The target is a DUF2249 domain-containing protein from Betaproteobacteria, possibly a single domain of it.

Target sequence: MTGAGAPGARTWNADDGLHVDVRGLQAPQPLVLILQMVHEVGPHGVLIVHHDRDPLLLYPELVQIGWWAERIPGEPGEVRLRLAAAP

Starting nanobody, numbered sequentially along the chain: QVQLQESGGGSVQAGGSLKLSCAASGRTFGIISIGWFRQAPGQDREFVATIFLAGTTYYADSVKGRFTISRDNAKNTGYLQMNSLKPEDTAVYYCAASGPGKRPYNSVNYYWGQGTQVTVSS

Backbone model:
Amino acid sequence: MTGAGAPGARTWNADDGLHVDVRGLQAPQPLVLILQMVHEVGPHGVLIVHHDRDPLLLYPELVQIGWWAERIPGEPGEVRLRLAAAP
Amino acid sequence: QVQLQESGGGSVQAGGSLKLSCAASGRTFGIISIGWFRQAPGQDREFVATIFLAGTTYYADSVKGRFTISRDNAKNTGYLQMNSLKPEDTAVYYCAASGPGKRPYNSVNYYWGQGTQVTVSS
Repeated sequence: MTGAGAPGARTWNADDGLHVDVRGLQAPQPLVLILQMVHEVGPHGVLIVHHDRDPLLLYPELVQIGWWAERIPGEPGEVRLRLAAAP
Repeated sequence: QVQLQESGGGSVQAGGSLKLSCAASGRTFGIISIGWFRQAPGQDREFVATIFLAGTTYYADSVKGRFTISRDNAKNTGYLQMNSLKPEDTAVYYCAASGPGKRPYNSVNYYWGQGTQVTVSS
């Protein structure tokens, strides 16, 4: 079977963690990418999510896997979240 | 490695129903979602529905209200109930499970099923 490529997001490392910008991606891609990256960075990693809206459906999924999100300051029109394993 | 076994396709008249199943086996620890994409001849593969571990669901606008996705986490199996089928739903339906990303972690990594034909005749 031939596979189709999945849409991607911009990612980069910075002092405050691994960043992913999912703005402009259609549901469900932001949720898939965020959770995939949470799984890959592991329990000591920090993920900074740049989103174009408050992803209300993300939070129960994070709780299911023992992670937490904190809203942090972002640019106008941006929802920026810091994700890490729950204490 | 993850393997996806699909079932439930076939032919039906418009207005009818079908239920697809997708059972994941192998190294399933990294799977966070199970869903379906579909592809009609000459078209790009398009998203249909997906369900996540905590039960979060997403549907393409074209199937909302007609299709229902569910999963049994103990069996690593997803189900797609397709009601009120239309000829426009005719396509090969591919089960897709999301797994661990690849570096640089900027794209979705899907495991794909073999595809099953759904044909809806007028």

Every structure here is a computed model, and every binding outcome is a prediction rather than a measurement.

Round 1 tries F52W + T56Y + V108Y, and predicted affinity is far lower than the start's. In the starting binder, CDR2's Phe52 rests against the target's Pro28, Leu31, Val32, Leu35 and Glu61. Binder Thr56 hydrogen-bonds to that glutamate, and CDR3's Val108 meets target Ala6, Val32 and Leu33. With all three enlarged, no reliable pose emerges, possibly through crowding. The start remains the incumbent.

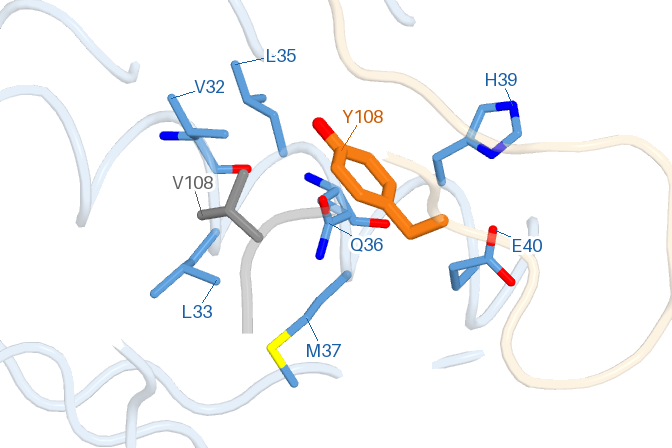
V108Y, overlaid on the earlier pose near target Val32, Leu33 and Gln36, with the old side chain gray, the new orange and target residues blue. Dashes in these pictures mark polar contacts in a single prediction; the text follows the consensus of the predictions, so the two can differ.

Round 2 swaps P104L in CDR3, and predicted binding is essentially unchanged. The proline only grazes target Thr11 and the leucine finds no lasting partner, so little seems at stake. The incumbent stays.

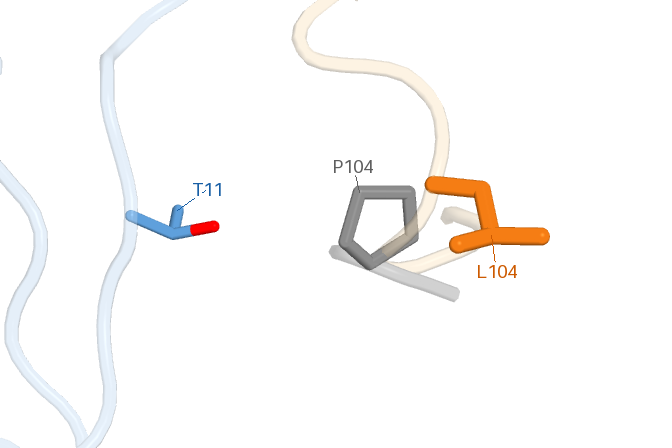
P104L beside target Thr11.

In round 3, Y105S is predicted to bind better. The CDR3 tyrosine lies against target Met37 and Glu40, whereas the serine hydrogen-bonds to Glu40 through its backbone. Neighboring binder Asn106 also gains a bond to the backbone of target Ala9. Shedding the ring may let the loop settle more comfortably. This becomes the incumbent.

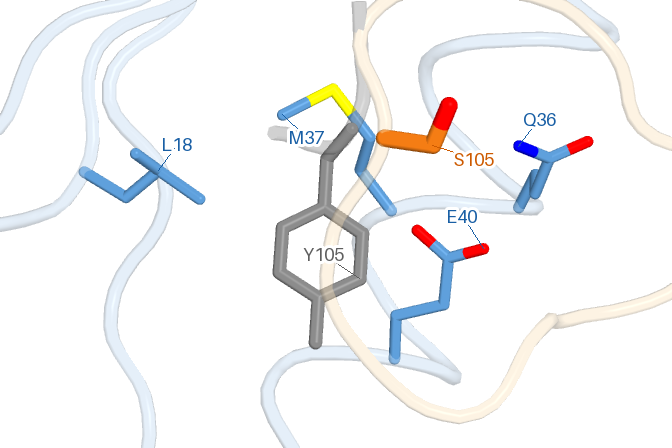
Y105S with target Gln36, Met37 and Glu40.

Round 4 makes F52N, which is far less likely to bind, by the model. A small polar amide replaces the ring that covers the target's Pro28, Leu31, Val32 and Leu35, and no dependable pose remains. This lone swap suggests that covering the hydrophobic patch anchors the complex. Phe52 stays.

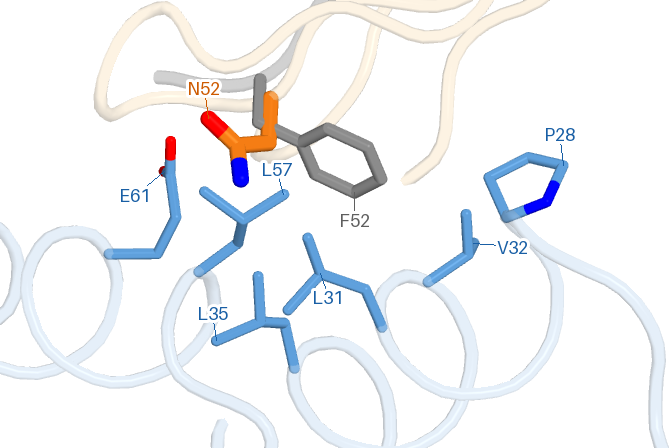
F52N, overlaid on the earlier pose near target Pro28, Leu31, Val32 and Leu35.

Round 5 combines Y58L + V108Q + N109T, with about the same predicted affinity. In CDR2, Leu58 trades the tyrosine's contacts with target Ala27 and Leu31 for Leu57, keeping Pro28. Binder Gln108 loses the valine's hold on target Val32. Thr109 preserves the bond to target Gln36, which uses the binder's backbone and so need not depend on the side chain. None is kept.

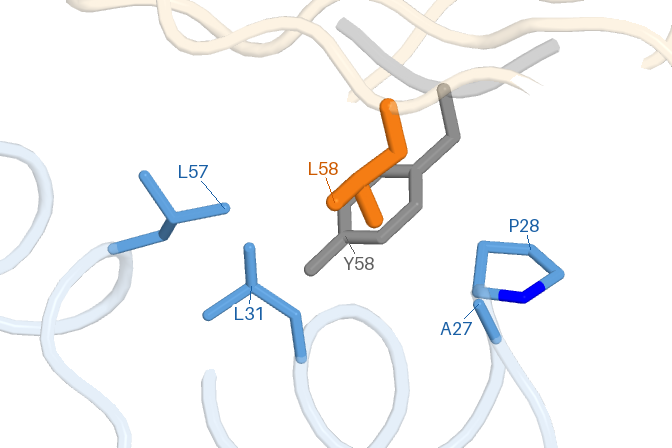
Y58L among target Ala27, Pro28, Leu31 and Leu57.

For round 6, S33I + Y58R + R103L is computed to be unfavorable. Binder Ile33 gains packing on target Val32, and position 103 stays at the fringe of target Glu40. Arg58 reaches target Leu57 but gives up Ala27, Pro28 and Leu31. A charge on this nonpolar surface is a plausible cost, though not an isolated one. The incumbent holds.

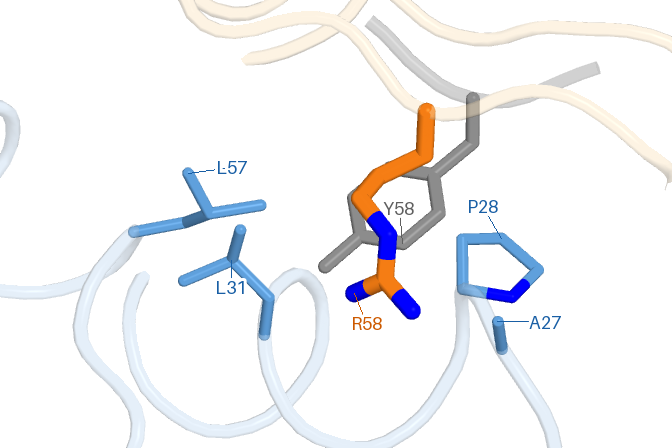
Y58R near target Ala27, Pro28, Leu31 and Leu57.

Round 7 pairs I32V + Y58F, and the design is predicted to bind more tightly. In CDR1, the binder's Val32 keeps target Leu35 but eases off Gln36. Phe58 retains the tyrosine's partners and adds target Leu57. A ring without a hydroxyl may suit these nonpolar residues, but either swap could supply the gain. Both carry forward.

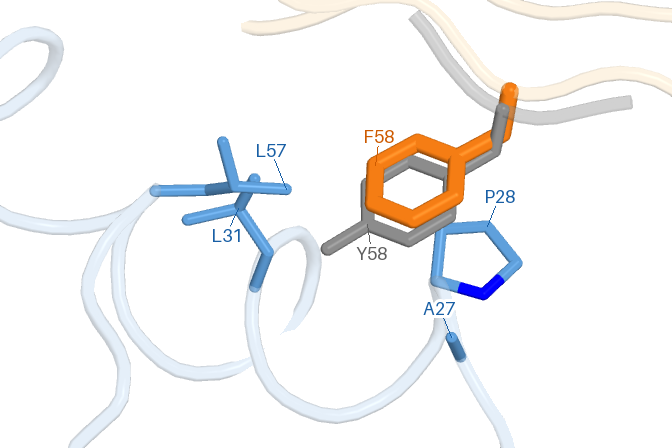
Y58F against target Ala27, Pro28, Leu31 and Leu57.

N106S, in round 8, leaves predicted binding about level. Serine keeps the backbone-to-backbone hydrogen bond with target Ala9 but loses the asparagine's additional bond there and its packing on Ala9 and Thr11. Those extras appear dispensable, and the incumbent is unchanged.

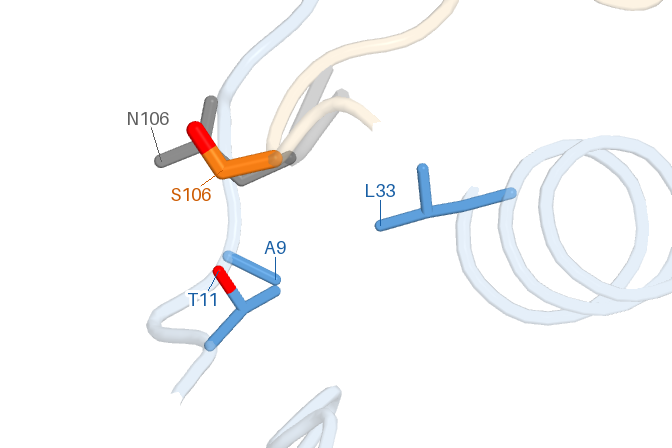
N106S near target Ala9, Thr11 and Leu33.

Round 9 introduces F58S + S107T, which is predicted to bind more weakly. Binder Ser58 only brushes target Ala27 and Pro28, where the ring covered both along with Leu31 and Leu57. Thr107 maintains the backbone bond to target Gln36. Lost hydrophobic cover is the likelier cause, despite new contacts elsewhere. Neither swap is kept.

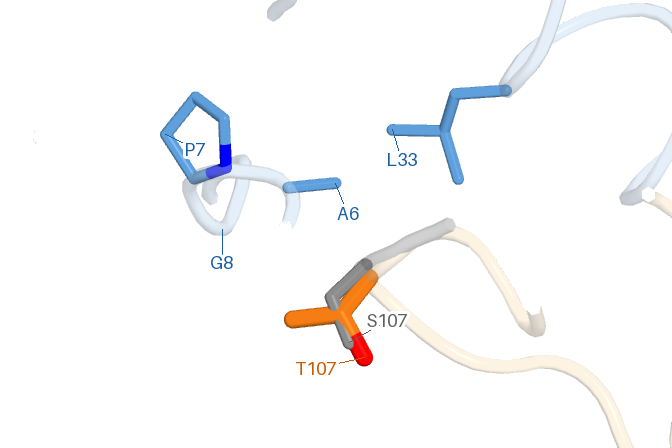
S107T near target Ala6, Pro7, Gly8 and Leu33.

With S98T in round 10, predicted affinity is higher. The CDR3 serine scarcely reaches target Val32, while threonine packs against it. The added methyl group probably fills a small gap, outweighing the packing that binder Thr50 and Thr56 lose on target Pro28 and Glu61, respectively. This is the new incumbent.

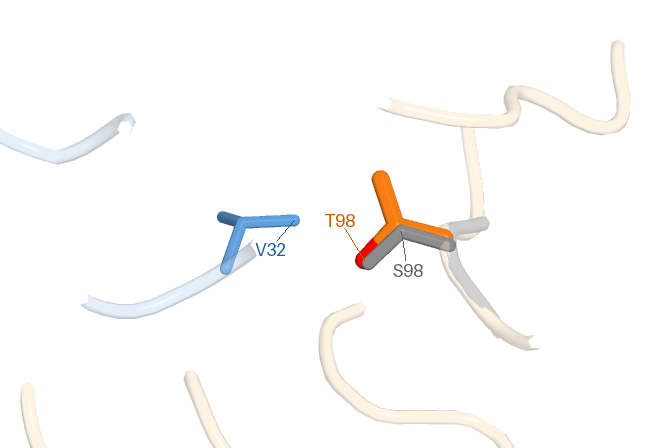
S98T beside target Val32.

Round 11 brings F29S + G30T + N106P and is more likely to bind, by the model. In CDR1, position 29 remains marginal, but Thr30 packs on target His39, which glycine hardly reached. Binder Pro106, lacking an amide hydrogen, gives up the bonds to target Ala9. The His39 contact or a stiffer CDR3 could explain the gain, but the swaps are not separated. All three join the incumbent.

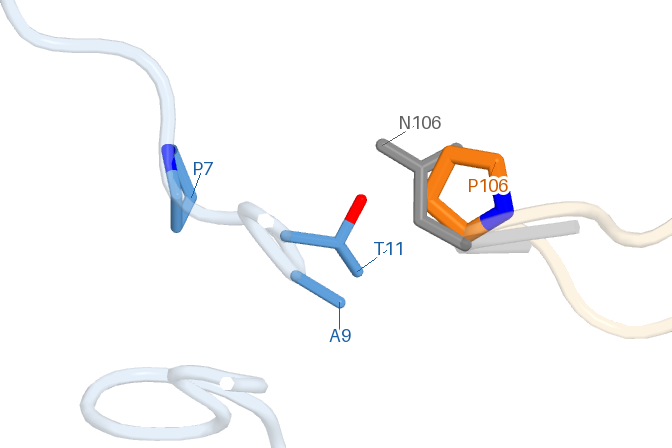
N106P near target Pro7, Ala9 and Thr11.

Round 12 tests T30N + V32Y + P106M, which is predicted to bind much worse. Binder Asn30 slips away from target His39, while Tyr32 packs on and hydrogen-bonds to that histidine in place of touching Gln36. Met106 restores the backbone bond to target Ala9, but binder Ser107 loses its bond to Gln36. The larger side chains may displace the loops. The incumbent stands.

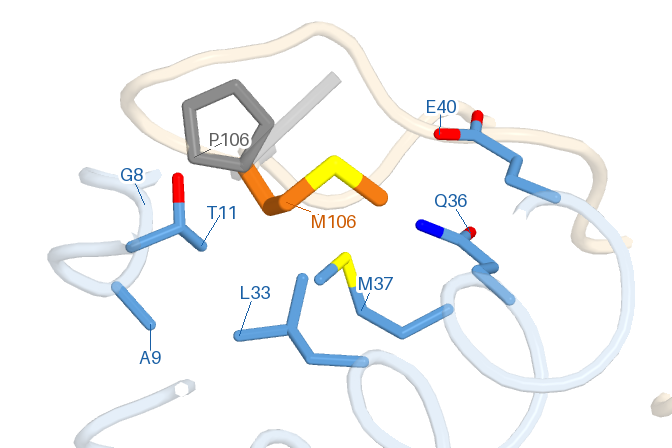
P106M among target Ala9, Thr11, Leu33, Gln36 and Met37.

The round 13 swap, G99V, is computed to be unfavorable. Neither residue does more than skim target Gln36, yet binder Thr30 and Val32 lose their packing on target His39 and Gln36, respectively. The effect looks indirect: glycine may permit a CDR3 shape that branched valine resists. Gly99 is retained.

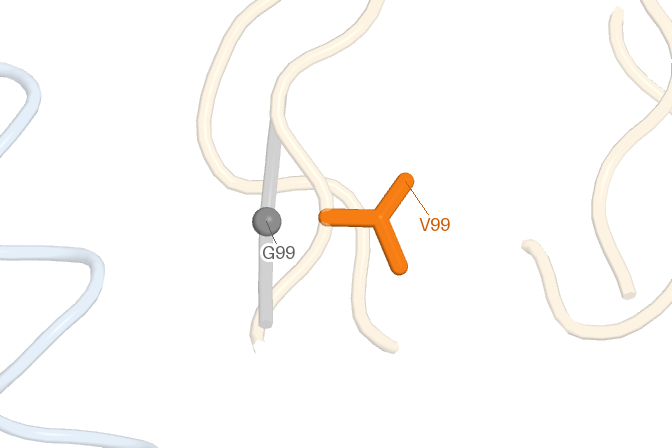
G99V, with no target residue close enough to be drawn.

In round 14, V32Y + F52W + T98W is far less likely to bind, by the model. The binder's Val32, Phe52 and Thr98 all sit against the target helix bearing Val32 and Leu35, and larger aromatics leave no credible pose. Overfilling is a reasonable guess, though no single swap can be blamed. The variant is dropped.

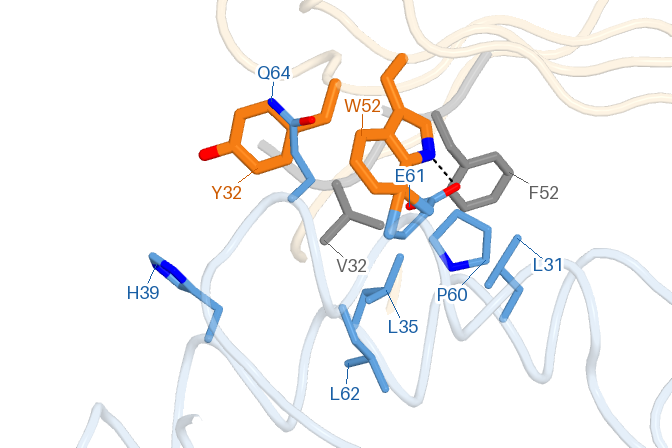
F52W and V32Y near target Leu31, Leu35, His39 and Glu61.

Round 15 applies P104E + S105A + V108Y, and predicted affinity falls steeply. Binder Pro104 now packs on target Glu40 and Ser105 bonds to it, but their replacements lose both contacts, perhaps because Glu104 repels the like charge. Tyr108 leaves target Leu33 and hydrogen-bonds to the backbone of target Gln29, evidently without compensating. The incumbent is kept.

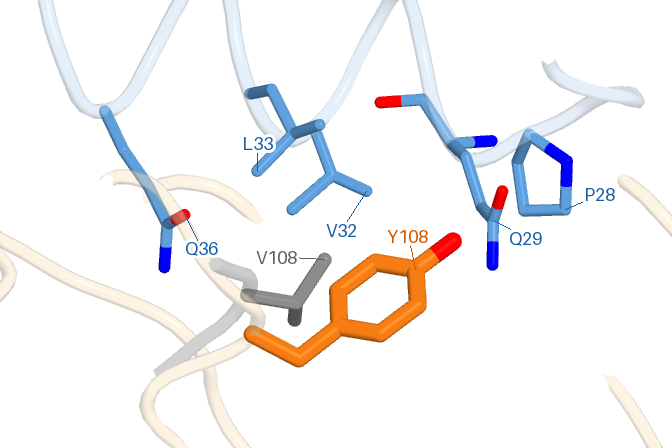
V108Y with target Gln29, Val32 and Leu33.

Round 16, F52T + P106F, is predicted to bind far more weakly, and its pose cannot be placed with confidence. Binder Thr52 is probably too small to cover the patch around target Leu31 and Leu35, echoing the asparagine result. Phe106 adds bulk where proline only skirted target Ala9, Thr11 and Leu33, and may contribute. Neither is adopted.

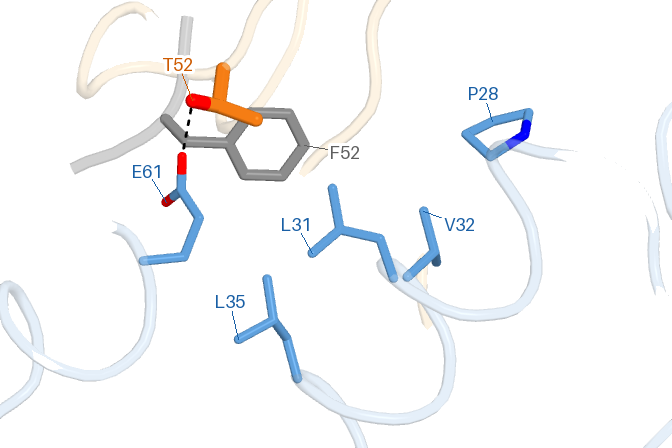
F52T near target Pro28, Leu31, Val32 and Leu35.

For T50P + L53F + R103E in round 17, predicted affinity is lower. Binder Phe53 keeps leucine's backbone bond to target Glu61 and its packing on Gln64, while positions 50 and 103 remain peripheral. The contacts do not explain the decline. Proline might strain the start of CDR2, or Glu103 might repel target Glu40. The incumbent remains.

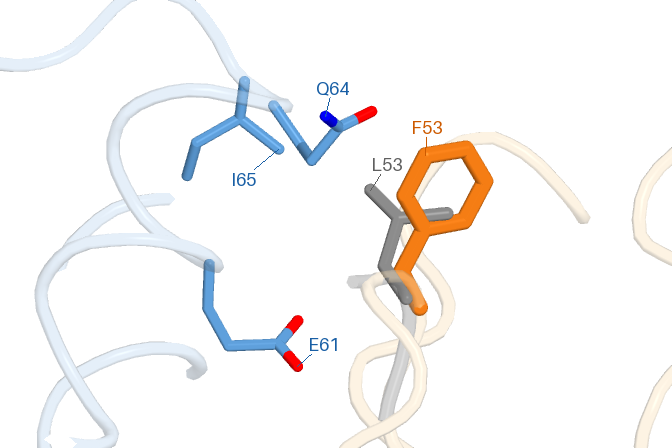
L53F with target Glu61, Gln64 and Ile65.

Round 18 swaps P106A, with no clear change in predicted binding. Alanine recovers the backbone bond to target Ala9 and packs on Ala9 and Thr11, while binder Phe58 loses target Ala27. Proline thus seems unnecessary at this position, but the incumbent is not displaced.

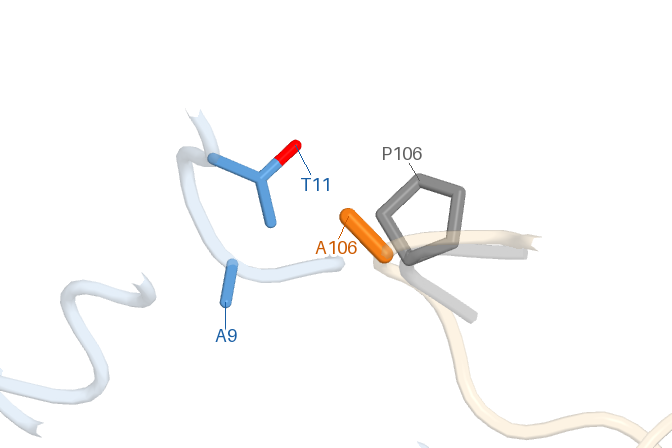
P106A beside target Ala9 and Thr11.

The best design is the round 11 incumbent, carrying F29S + G30T + I32V + Y58F + S98T + Y105S + N106P. It is predicted to bind far better than the start, with a confidently modeled interface.

Final sequence: QVQLQESGGGSVQAGGSLKLSCAASGRTSTIVSIGWFRQAPGQDREFVATIFLAGTTFYADSVKGRFTISRDNAKNTGYLQMNSLKPEDTAVYYCAATGPGKRPSPSVNYYWGQGTQVTVSS

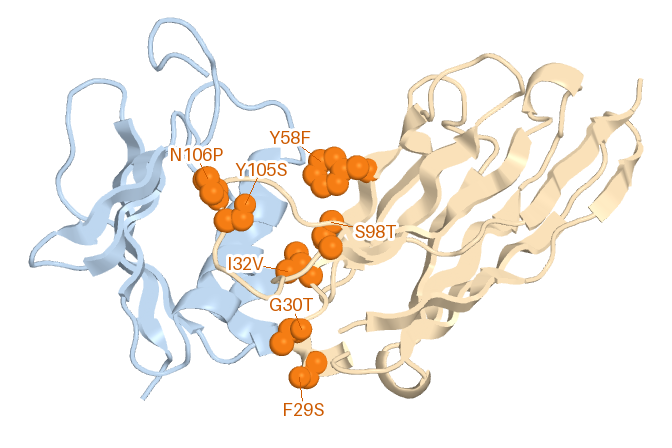
The final complex, with the target pale blue, the binder pale orange and the side chains that differ from the start as orange spheres.

The predictions favor a binder that covers this target's hydrophobic patch with closely fitted side chains. Binder Phe52 appears central, spanning target Pro28, Leu31, Val32 and Leu35, and every variant replacing it loses a reliable pose. Position 58 favors a sizable nonpolar residue beside target Pro28. Compact residues line the rest: binder Thr98 and Val108 on target Val32, binder Val32 on target Leu35, and binder Thr30 on target His39.

Around that core, the favored design hydrogen-bonds to target Glu61 through binder Leu53, Ala54 and Thr56, to Gln36 through Ser107 and Asn109, and to Glu40 through Ser105. Most of these bonds use the binder's backbone, so loop shape probably matters, consistent with the preference for glycine at 99 and serine over tyrosine at 105. Position 106 tolerates several small residues.

The predictions disfavor small polar residues at 52 and, less certainly because those swaps come in groups, arginine or serine at 58, larger aromatics at 32, 52, 98 or 108, bulk at 106, and acidic side chains near target Glu40.